How can a small protein cover a patch of aromatic and aliphatic side chains while also satisfying the backbone groups and basic residues at its edges? This is the problem posed by our target, a surface antigen domain-containing protein from Burkholderiaceae. The structures here are computed, and every outcome is a prediction drawn from a modeled interface, with nothing measured.

Target sequence: MTRHPLLRTTLLCAALLAPAAPAFAYLDTFIHGTVIGNMSQKESASLAQSVGKVLNDGTDGTMAPWTSPAQGKRKPIEGQLTPLRSKTDKGQSCRQLKMQLRRADQEDNWTGWFCKQSDGRWRSRKVADD

Starting minibinder, 79 residues: DEEYKLLASIVIDLDLKGGRKRYRVEIYEKDGMFIIEVEYKGELVYEVEIDEDEVEDYKDEKNLKNLILFILIFIILNN

Co-folded model of the target and the binder:
């Protein structure tokens, strides 16, 4: 279906009429305001391993806790990883994951889909709701 | 029918397995859709489209933060 260029432009005009792409100019600021964006190598590797395990082995509806590995005086990250639903989409096994991460006064809350690739790795992407 | 219009381009540095890695996130608009591309060392490693019906949602700061988390989670899981 052809979308109205003027209507789509109007939807973006508030973001485009302010200084160059202001809606997206905040991406760097948002990254610094997230738990994920400030993780160390050990923390990000540990999270990735835990997410992979939950997506491979977890039961829909069952929360899996995760705590970041100890690193000197760094405050720990406490996480809750919950697969919510599973379905096949475009020939791939897909799972919806709820991820809640907290460190000190920062908190990340995310829900989204991962689909298993032919090489066995999980890749986040959009999956249509039924 | 319209060309891609670049809306934003930022560089993201993350401490990941294998060291500190530099990604470029580019956001394009075409026909009222947003197209978000993540590049690593000049190669496209991830792309997602946000349809016309969803664009209004991403004007909300909370939803934009969720999109950034989506991108960051993708980056982490592919390392």
């Amino acid at each position: 279906m052809t979308r109205h260029p003027l209507l789509r432009t109007t939807l973006l005009c508030a973001a485009l009429l302010a200084p160059a792409a202001p809606a997206f100019a905040y991406l760097d600021t948002f990254i610094h305001g997230t738990v994920i964006g400030n993780m160390s190598q050990k923390e990000s590797a540990s999270l990735a391993q835990s997410v992979g395990k939950v997506l491979n082995d977890g039961t829909d509806g069952t929360m899996a806790p995760w705590t970041s590995p100890a690193q000197g005086k760094r405050k720990p990250i406490e996480g809750q990883l919950t697969p919510l639903r599973s379905k096949t989409d475009k020939g791939q096994s897909c799972r919806q994951l709820k991820m809640q991460l907290r460190r000190a006064d920062q908190e990340d809350n995310w829900t989204g889909w991962f689909c298993k690739q032919s090489d066995g790795r999980w890749r986040s992407r959009k999956v249509a709701d039924d | 029918d319209e060309e891609y219009k670049l809306l934003a381009s930022i560089v993201i540095d993350l401490d990941l397995k294998g060291g500190r890695k530099r990604y470029r996130v580019e956001i394009y608009e075409k026909d009222g859709m947003f197209i978000i591309e993540v590049e690593y060392k000049g190669e496209l490693v991830y792309e997602v489209e946000i349809d016309e019906d969803e664009v209004e949602d991403y004007k909300d700061e909370k939803n934009l933060k969720n999109l950034i988390l989506f991108i960051l989670i993708f980056i982490i899981l592919n390392n």

The binder meets the target mainly through its first strand and second helix. Each step mutates the parent, meaning the best design so far, and mutations carry forward only when the variant ranks better.

Step 1 combines I12L, D51E and L64P, and the variant ranks worse. In the parent, binder Leu64 lies against target Phe24, Leu27 and Phe30. Proline could disturb the second helix there, but the variant cannot be placed reliably, and no single mutation can be blamed.

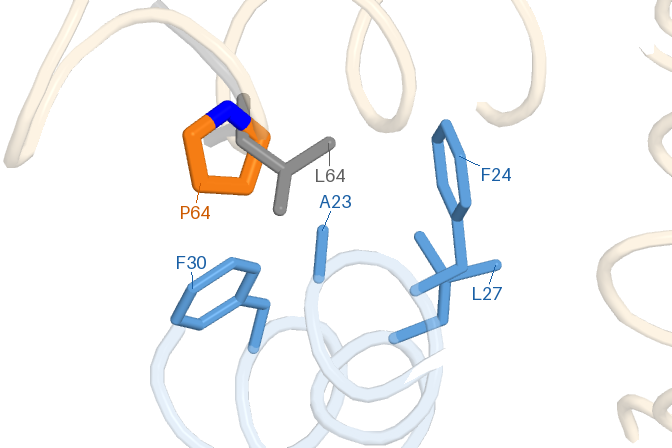
L64P overlaid on the parent's pose near target Ala23, Phe24, Leu27 and Phe30, with the old side chain gray, the new one orange and target residues blue. Only one of the repeated predictions is pictured each time, with dashes for its possible hydrogen bonds; some don't hold up in repeat predictions, and the text doesn't count them.

Step 2, D15N with I73L, leaves predicted binding about the same. Binder Asn15 keeps the aspartate's contacts and adds hydrogen bonds to the backbone of target Met39 and Gln41. Binder Leu73 trades target Ile36 for Met99. Both changes are conservative, and neither is kept.

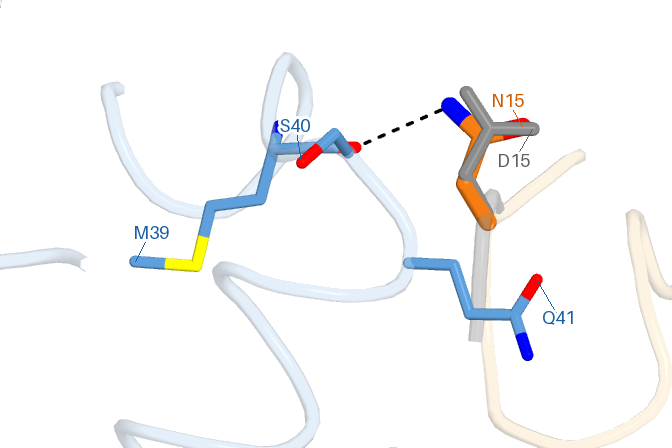
D15N near target Met39, Ser40 and Gln41, with the old binder laid onto the new pose.

Step 3 pairs F70Q with I73M, and predicted binding is far stronger. On the second helix, Gln70 still touches target Trp110, as phenylalanine did, and adds a backbone hydrogen bond with Ser124. Flexible Met73 leaves target Ile36 and reaches Val51 and Met99 while retaining Trp110 and Phe114. The pose shifts, and binder Tyr46, Asn66 and Asn78 gain hydrogen bonds. The pair plausibly suits a polar rim beside a hydrophobic pocket, although the credit cannot be divided. Both carry forward.

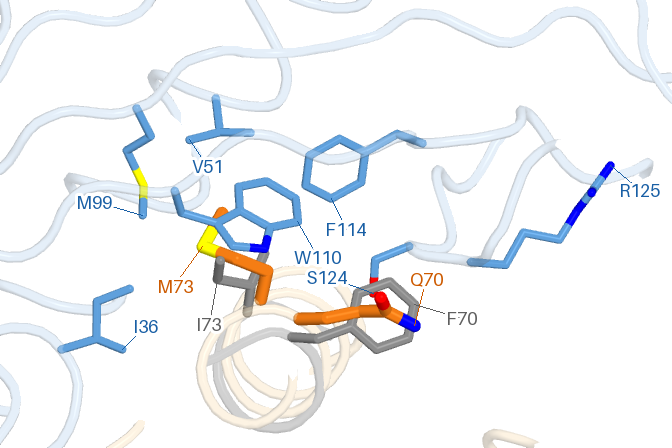
I73M and F70Q among target Ile36, Val51, Met99, Trp110, Phe114, Ser124 and Arg125.

Step 4 makes Q70E, which ranks far worse. Contact with target Trp110 survives, but both this residue and binder Tyr46 lose their hydrogen bonds to target Ser124. Glutamate has nearly the shape of glutamine, so the site probably prefers a neutral amide that can donate a hydrogen bond.

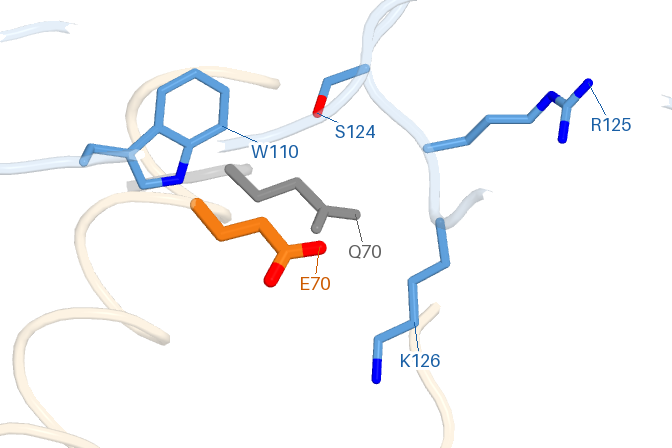
Q70E beside target Trp110, Ser124, Arg125 and Lys126.

In step 5, L64M is expected to help. Binder Leu64 by now touches only target Phe30, whereas methionine also reaches Ala23 and Phe24. A longer, unbranched chain seems to follow this aromatic surface more closely, and Met64 joins the parent.

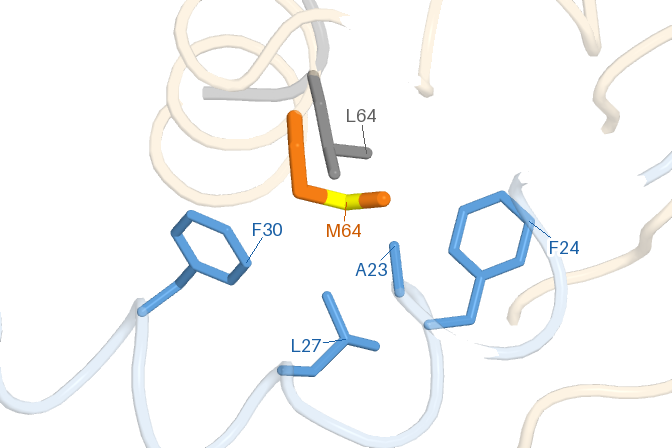
L64M with target Ala23, Phe24, Leu27 and Phe30.

Step 6 introduces E61P, and the ranking hardly moves. The position loses its contact with target Phe30, while binder Ile36 gains one with target Leu27, perhaps in compensation. The parent keeps Glu61.

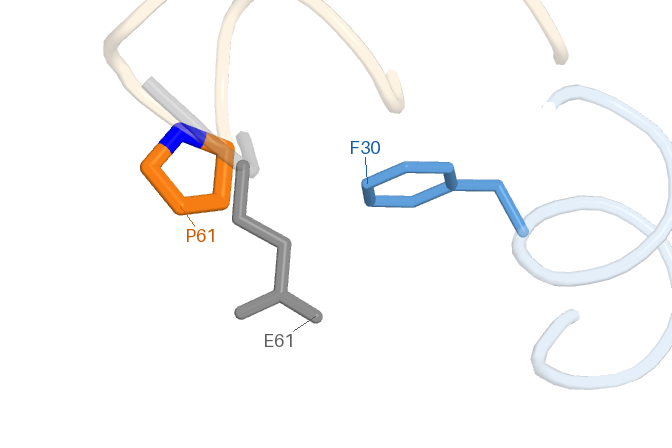
E61P next to target Phe30.

With E54Q, in step 7, predicted binding is weaker. Glu54, on the binder's first helix, forms a salt bridge with target Lys126, which glutamine reduces to a hydrogen bond. Binder Glu49 also loses its backbone hydrogen bond to that lysine. The negative charge appears to matter here.

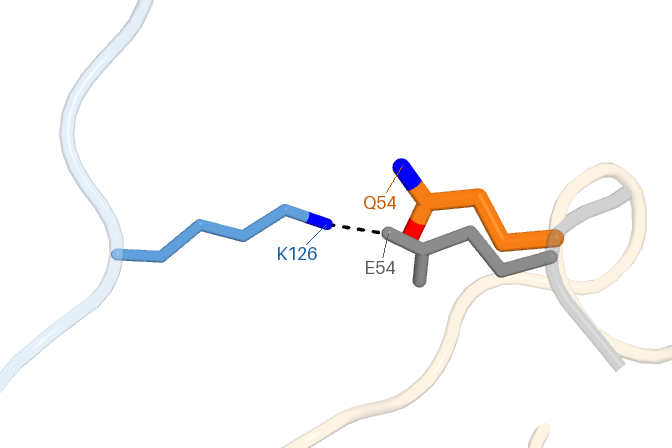
E54Q and target Lys126.

Step 8 tries D15L and V45Q, which together rank far worse. Binder Asp15 normally meets target Ser40, Gln41 and Ser44, while binder Val45 only grazes Arg123. Leucine may be a poor match for the polar surroundings of position 15, but there is no dependable pose to confirm it.

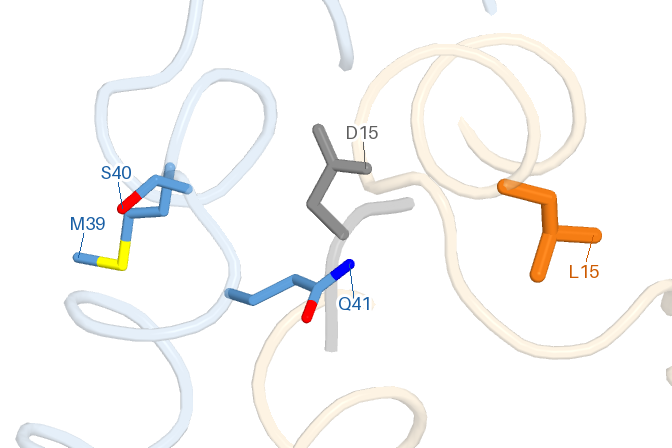
D15L overlaid on the parent's pose near target Met39, Ser40 and Gln41.

Step 9 is I76L, and it ranks better. Near the end of the second helix, isoleucine touches only target Leu47, while leucine spans Ser44, Leu47 and Ala48. Moving the branch one carbon outward probably improves the fit against the target helix. Leu76 is kept.

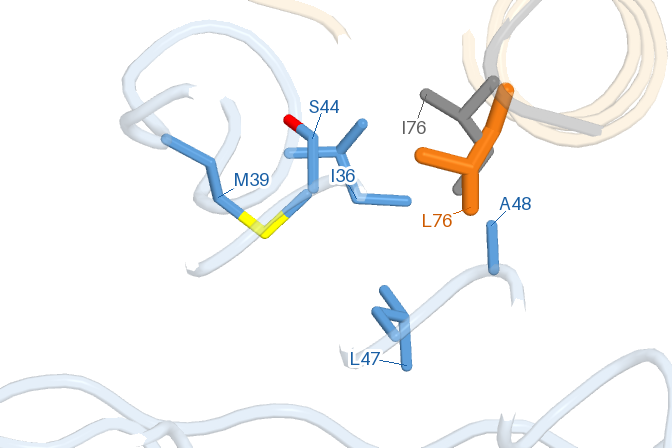
I76L among target Ile36, Met39, Ser44, Leu47 and Ala48.

Step 10 brings I36V, V45Y and E47W, a set that is expected to hurt. Binder Trp47 engages target Arg123, but Tyr45 finds little to touch, and the shorter Val36 loses target Phe24 and Leu27. Lost hydrophobic contact may outweigh the gain at the edge.

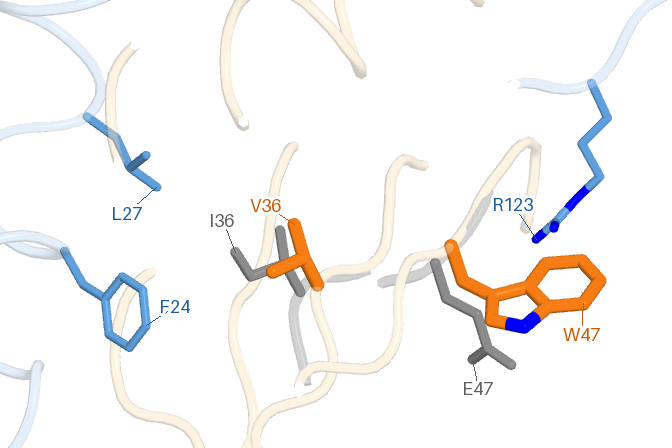
E47W and I36V with target Phe24, Leu27 and Arg123.

In step 11, L72F weakens predicted binding. The ring keeps leucine's contacts with target Ile31, Thr34 and Ile36 and adds Gly37, but binder Ile68 loses target Ile31. A larger residue may gain surface at a neighbor's expense.

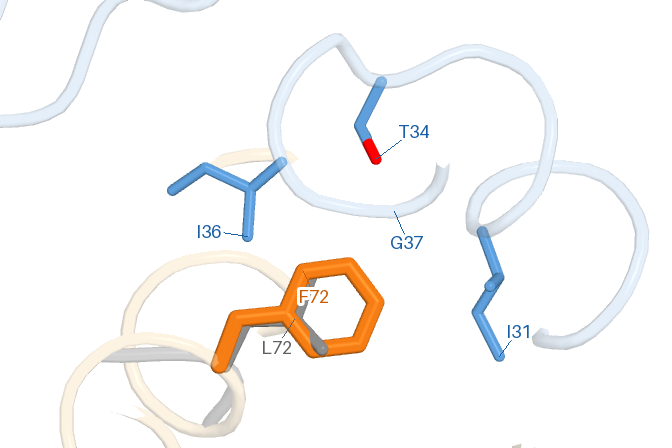
L72F against target Ile31, Thr34, Ile36 and Gly37.

Step 12 combines I10F, V11D and L72F, and this variant ranks better. On the first strand, Phe10 touches target Leu27 and Ile31, where isoleucine touched Leu27 and Asp28, and binder Asp11 just brushes Ile31. Binder Phe72 exchanges target Thr34 for Gly37. The pose shifts, bringing binder Leu7 and Ala8 onto target Phe24 and binder Val48 onto Lys126. Since L72F alone ranks worse, the gain seems to require one or both strand mutations. All three enter the parent.

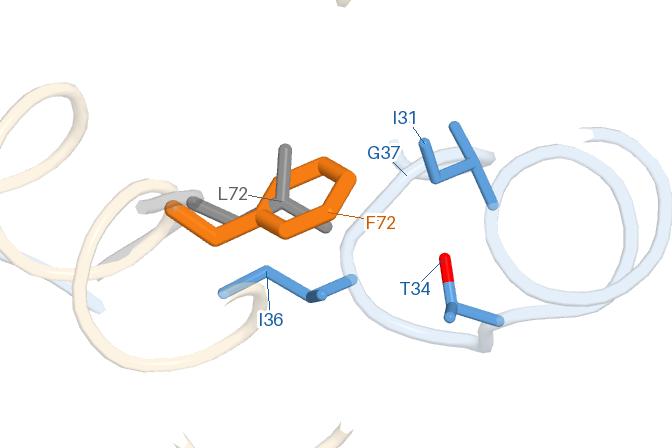
L72F with target Ile31, Thr34, Ile36 and Gly37 nearby.

Step 13, D1S plus K17A, is expected to hurt. Binder position 1 has no lasting contact either way. In its loop, Ala17 engages target Gln41 and Ala45 more than lysine did, yet binder Leu7 and Ala8 leave target Phe24, and Val48 leaves Lys126. These distant losses may explain the result.

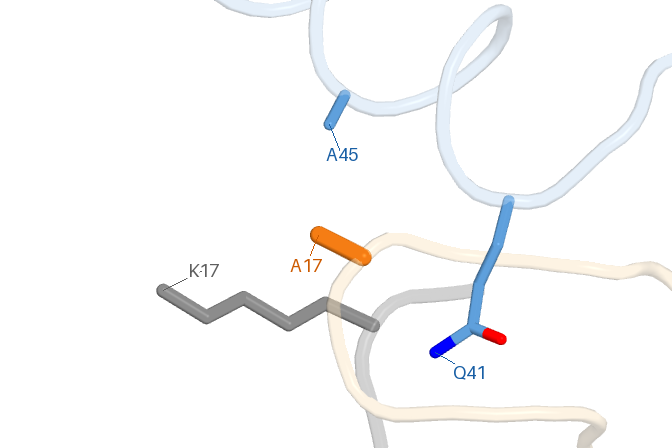
K17A near target Gln41 and Ala45.

Step 14 joins K17A to N66Q, and predicted binding is far weaker. Binder Asn66 hydrogen bonds with target Trp110 and Thr111. The longer glutamine bonds to the backbone of Asn109 instead and merely rests against Trp110. Binder Ala17 touches target Ala45, while binder Val48 and Ile50 lose Lys126. A misplaced amide is a plausible cause, though this pair cannot isolate it.

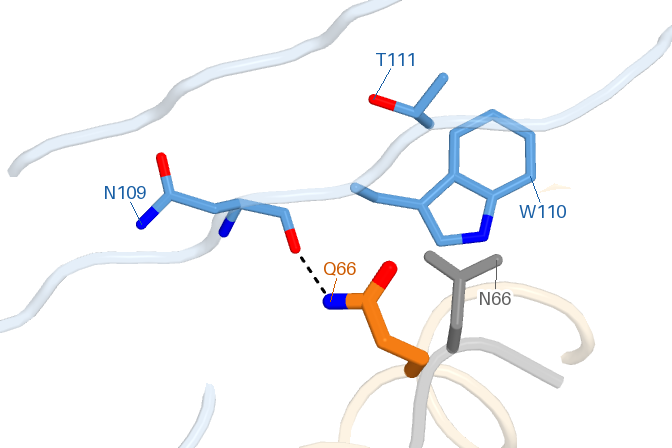
N66Q beside target Asn109, Trp110 and Thr111.

Step 15 makes E2K and I35F, and the design ranks far worse. Neither position holds a steady target contact before or after, so local contacts offer no explanation. The pose shifts and binder Phe10, Leu14 and Phe34 lose contacts, which suggests an indirect effect.

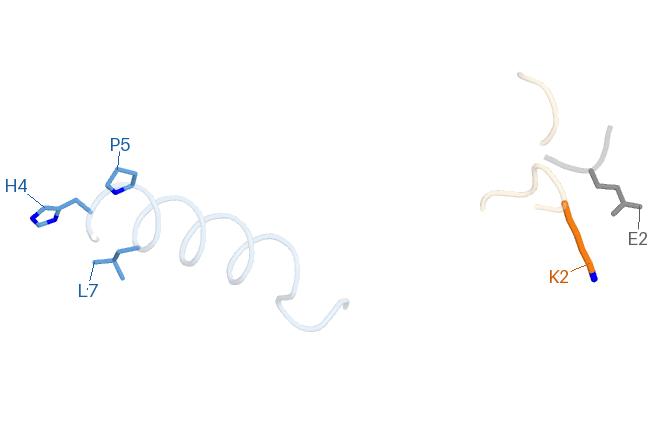
E2K with target His4, Pro5 and Leu7.

In step 16, L7F and L77E are expected to hurt greatly. Binder Phe7 keeps target Phe24 and adds Ala25. Binder Leu77 sits among target Ala48, Val51, Phe114 and Trp122, and glutamate retains only Val51 and Phe114. The likelier cause is the cost of stripping water from a charge in this hydrophobic pocket.

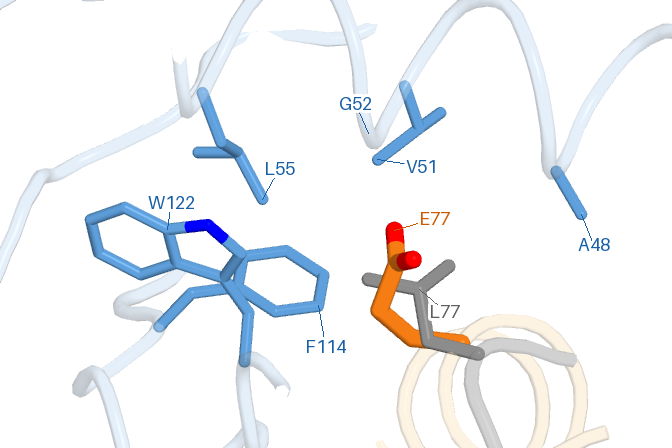
L77E among target Ala48, Val51, Gly52, Leu55, Phe114 and Trp122.

Step 17 applies E61P to the current parent, where it ranks far worse. Binder Glu61 now touches target Tyr26, and proline contacts Phe30 instead. Binder Ala8 loses target Phe24, and Val48 and Ile50 lose Lys126. The same mutation is neutral in step 6, so tolerance for a rigid residue here apparently depends on the surrounding sequence and pose.

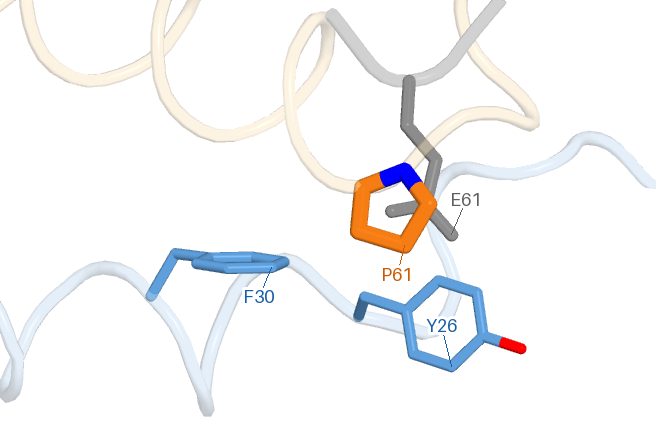
E61P near target Tyr26 and Phe30.

Step 18 tests N66Q alone, and predicted binding is weaker. Glutamine keeps the hydrogen bonds to target Trp110 and Thr111 and adds one to Asn109, but binder Ala8, Val48 and Ile50 again lose their contacts. Its extra length may strain the fit elsewhere, so more local bonds need not mean a better interface.

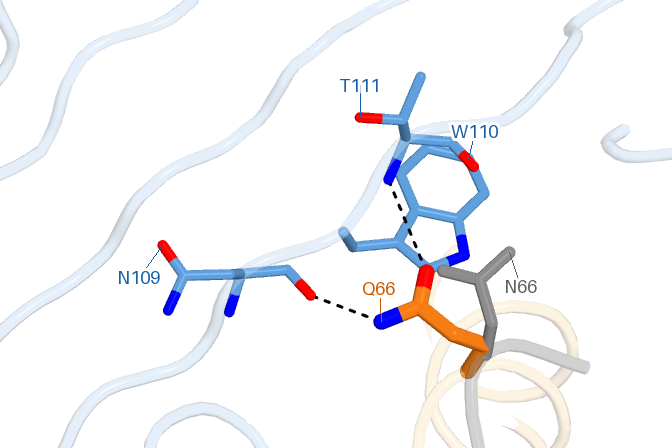
N66Q with target Asn109, Trp110 and Thr111.

The best design is the parent made in step 12, carrying I10F, V11D, L64M, F70Q, L72F, I73M and I76L. It ranks far better than the start, and its interface is predicted with confidence.

Final sequence: DEEYKLLASFDIDLDLKGGRKRYRVEIYEKDGMFIIEVEYKGELVYEVEIDEDEVEDYKDEKNMKNLILQIFMFILLNN

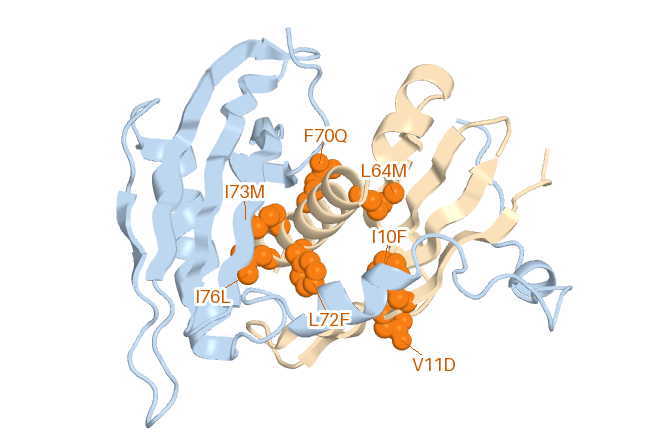
The final complex, with the target pale blue, the binder pale orange and side chains that differ from the start as orange spheres.

The predictions favor a binder whose second helix lays well-fitted hydrophobic side chains along the target: Met64 by target Phe24, Met73 and Leu77 in the pocket around Val51 and Phe114, and Leu76 against Leu47. Nonpolar strand residues complete the cover of target Phe24 and Ile31, with binder Phe10 and Phe72 favored only as tested together with Asp11.

At the polar edges, they favor binder Gln70 as a neutral partner for target Ser124, the short amide of Asn66 by target Trp110 and Thr111, and acidic Glu54 opposite target Lys126. A small polar residue appears to suit binder position 15. They argue against a negative charge at binder position 70 and probably 77, against proline early in the second helix of the final design, and against local gains that cost contact with target Phe24 and Lys126.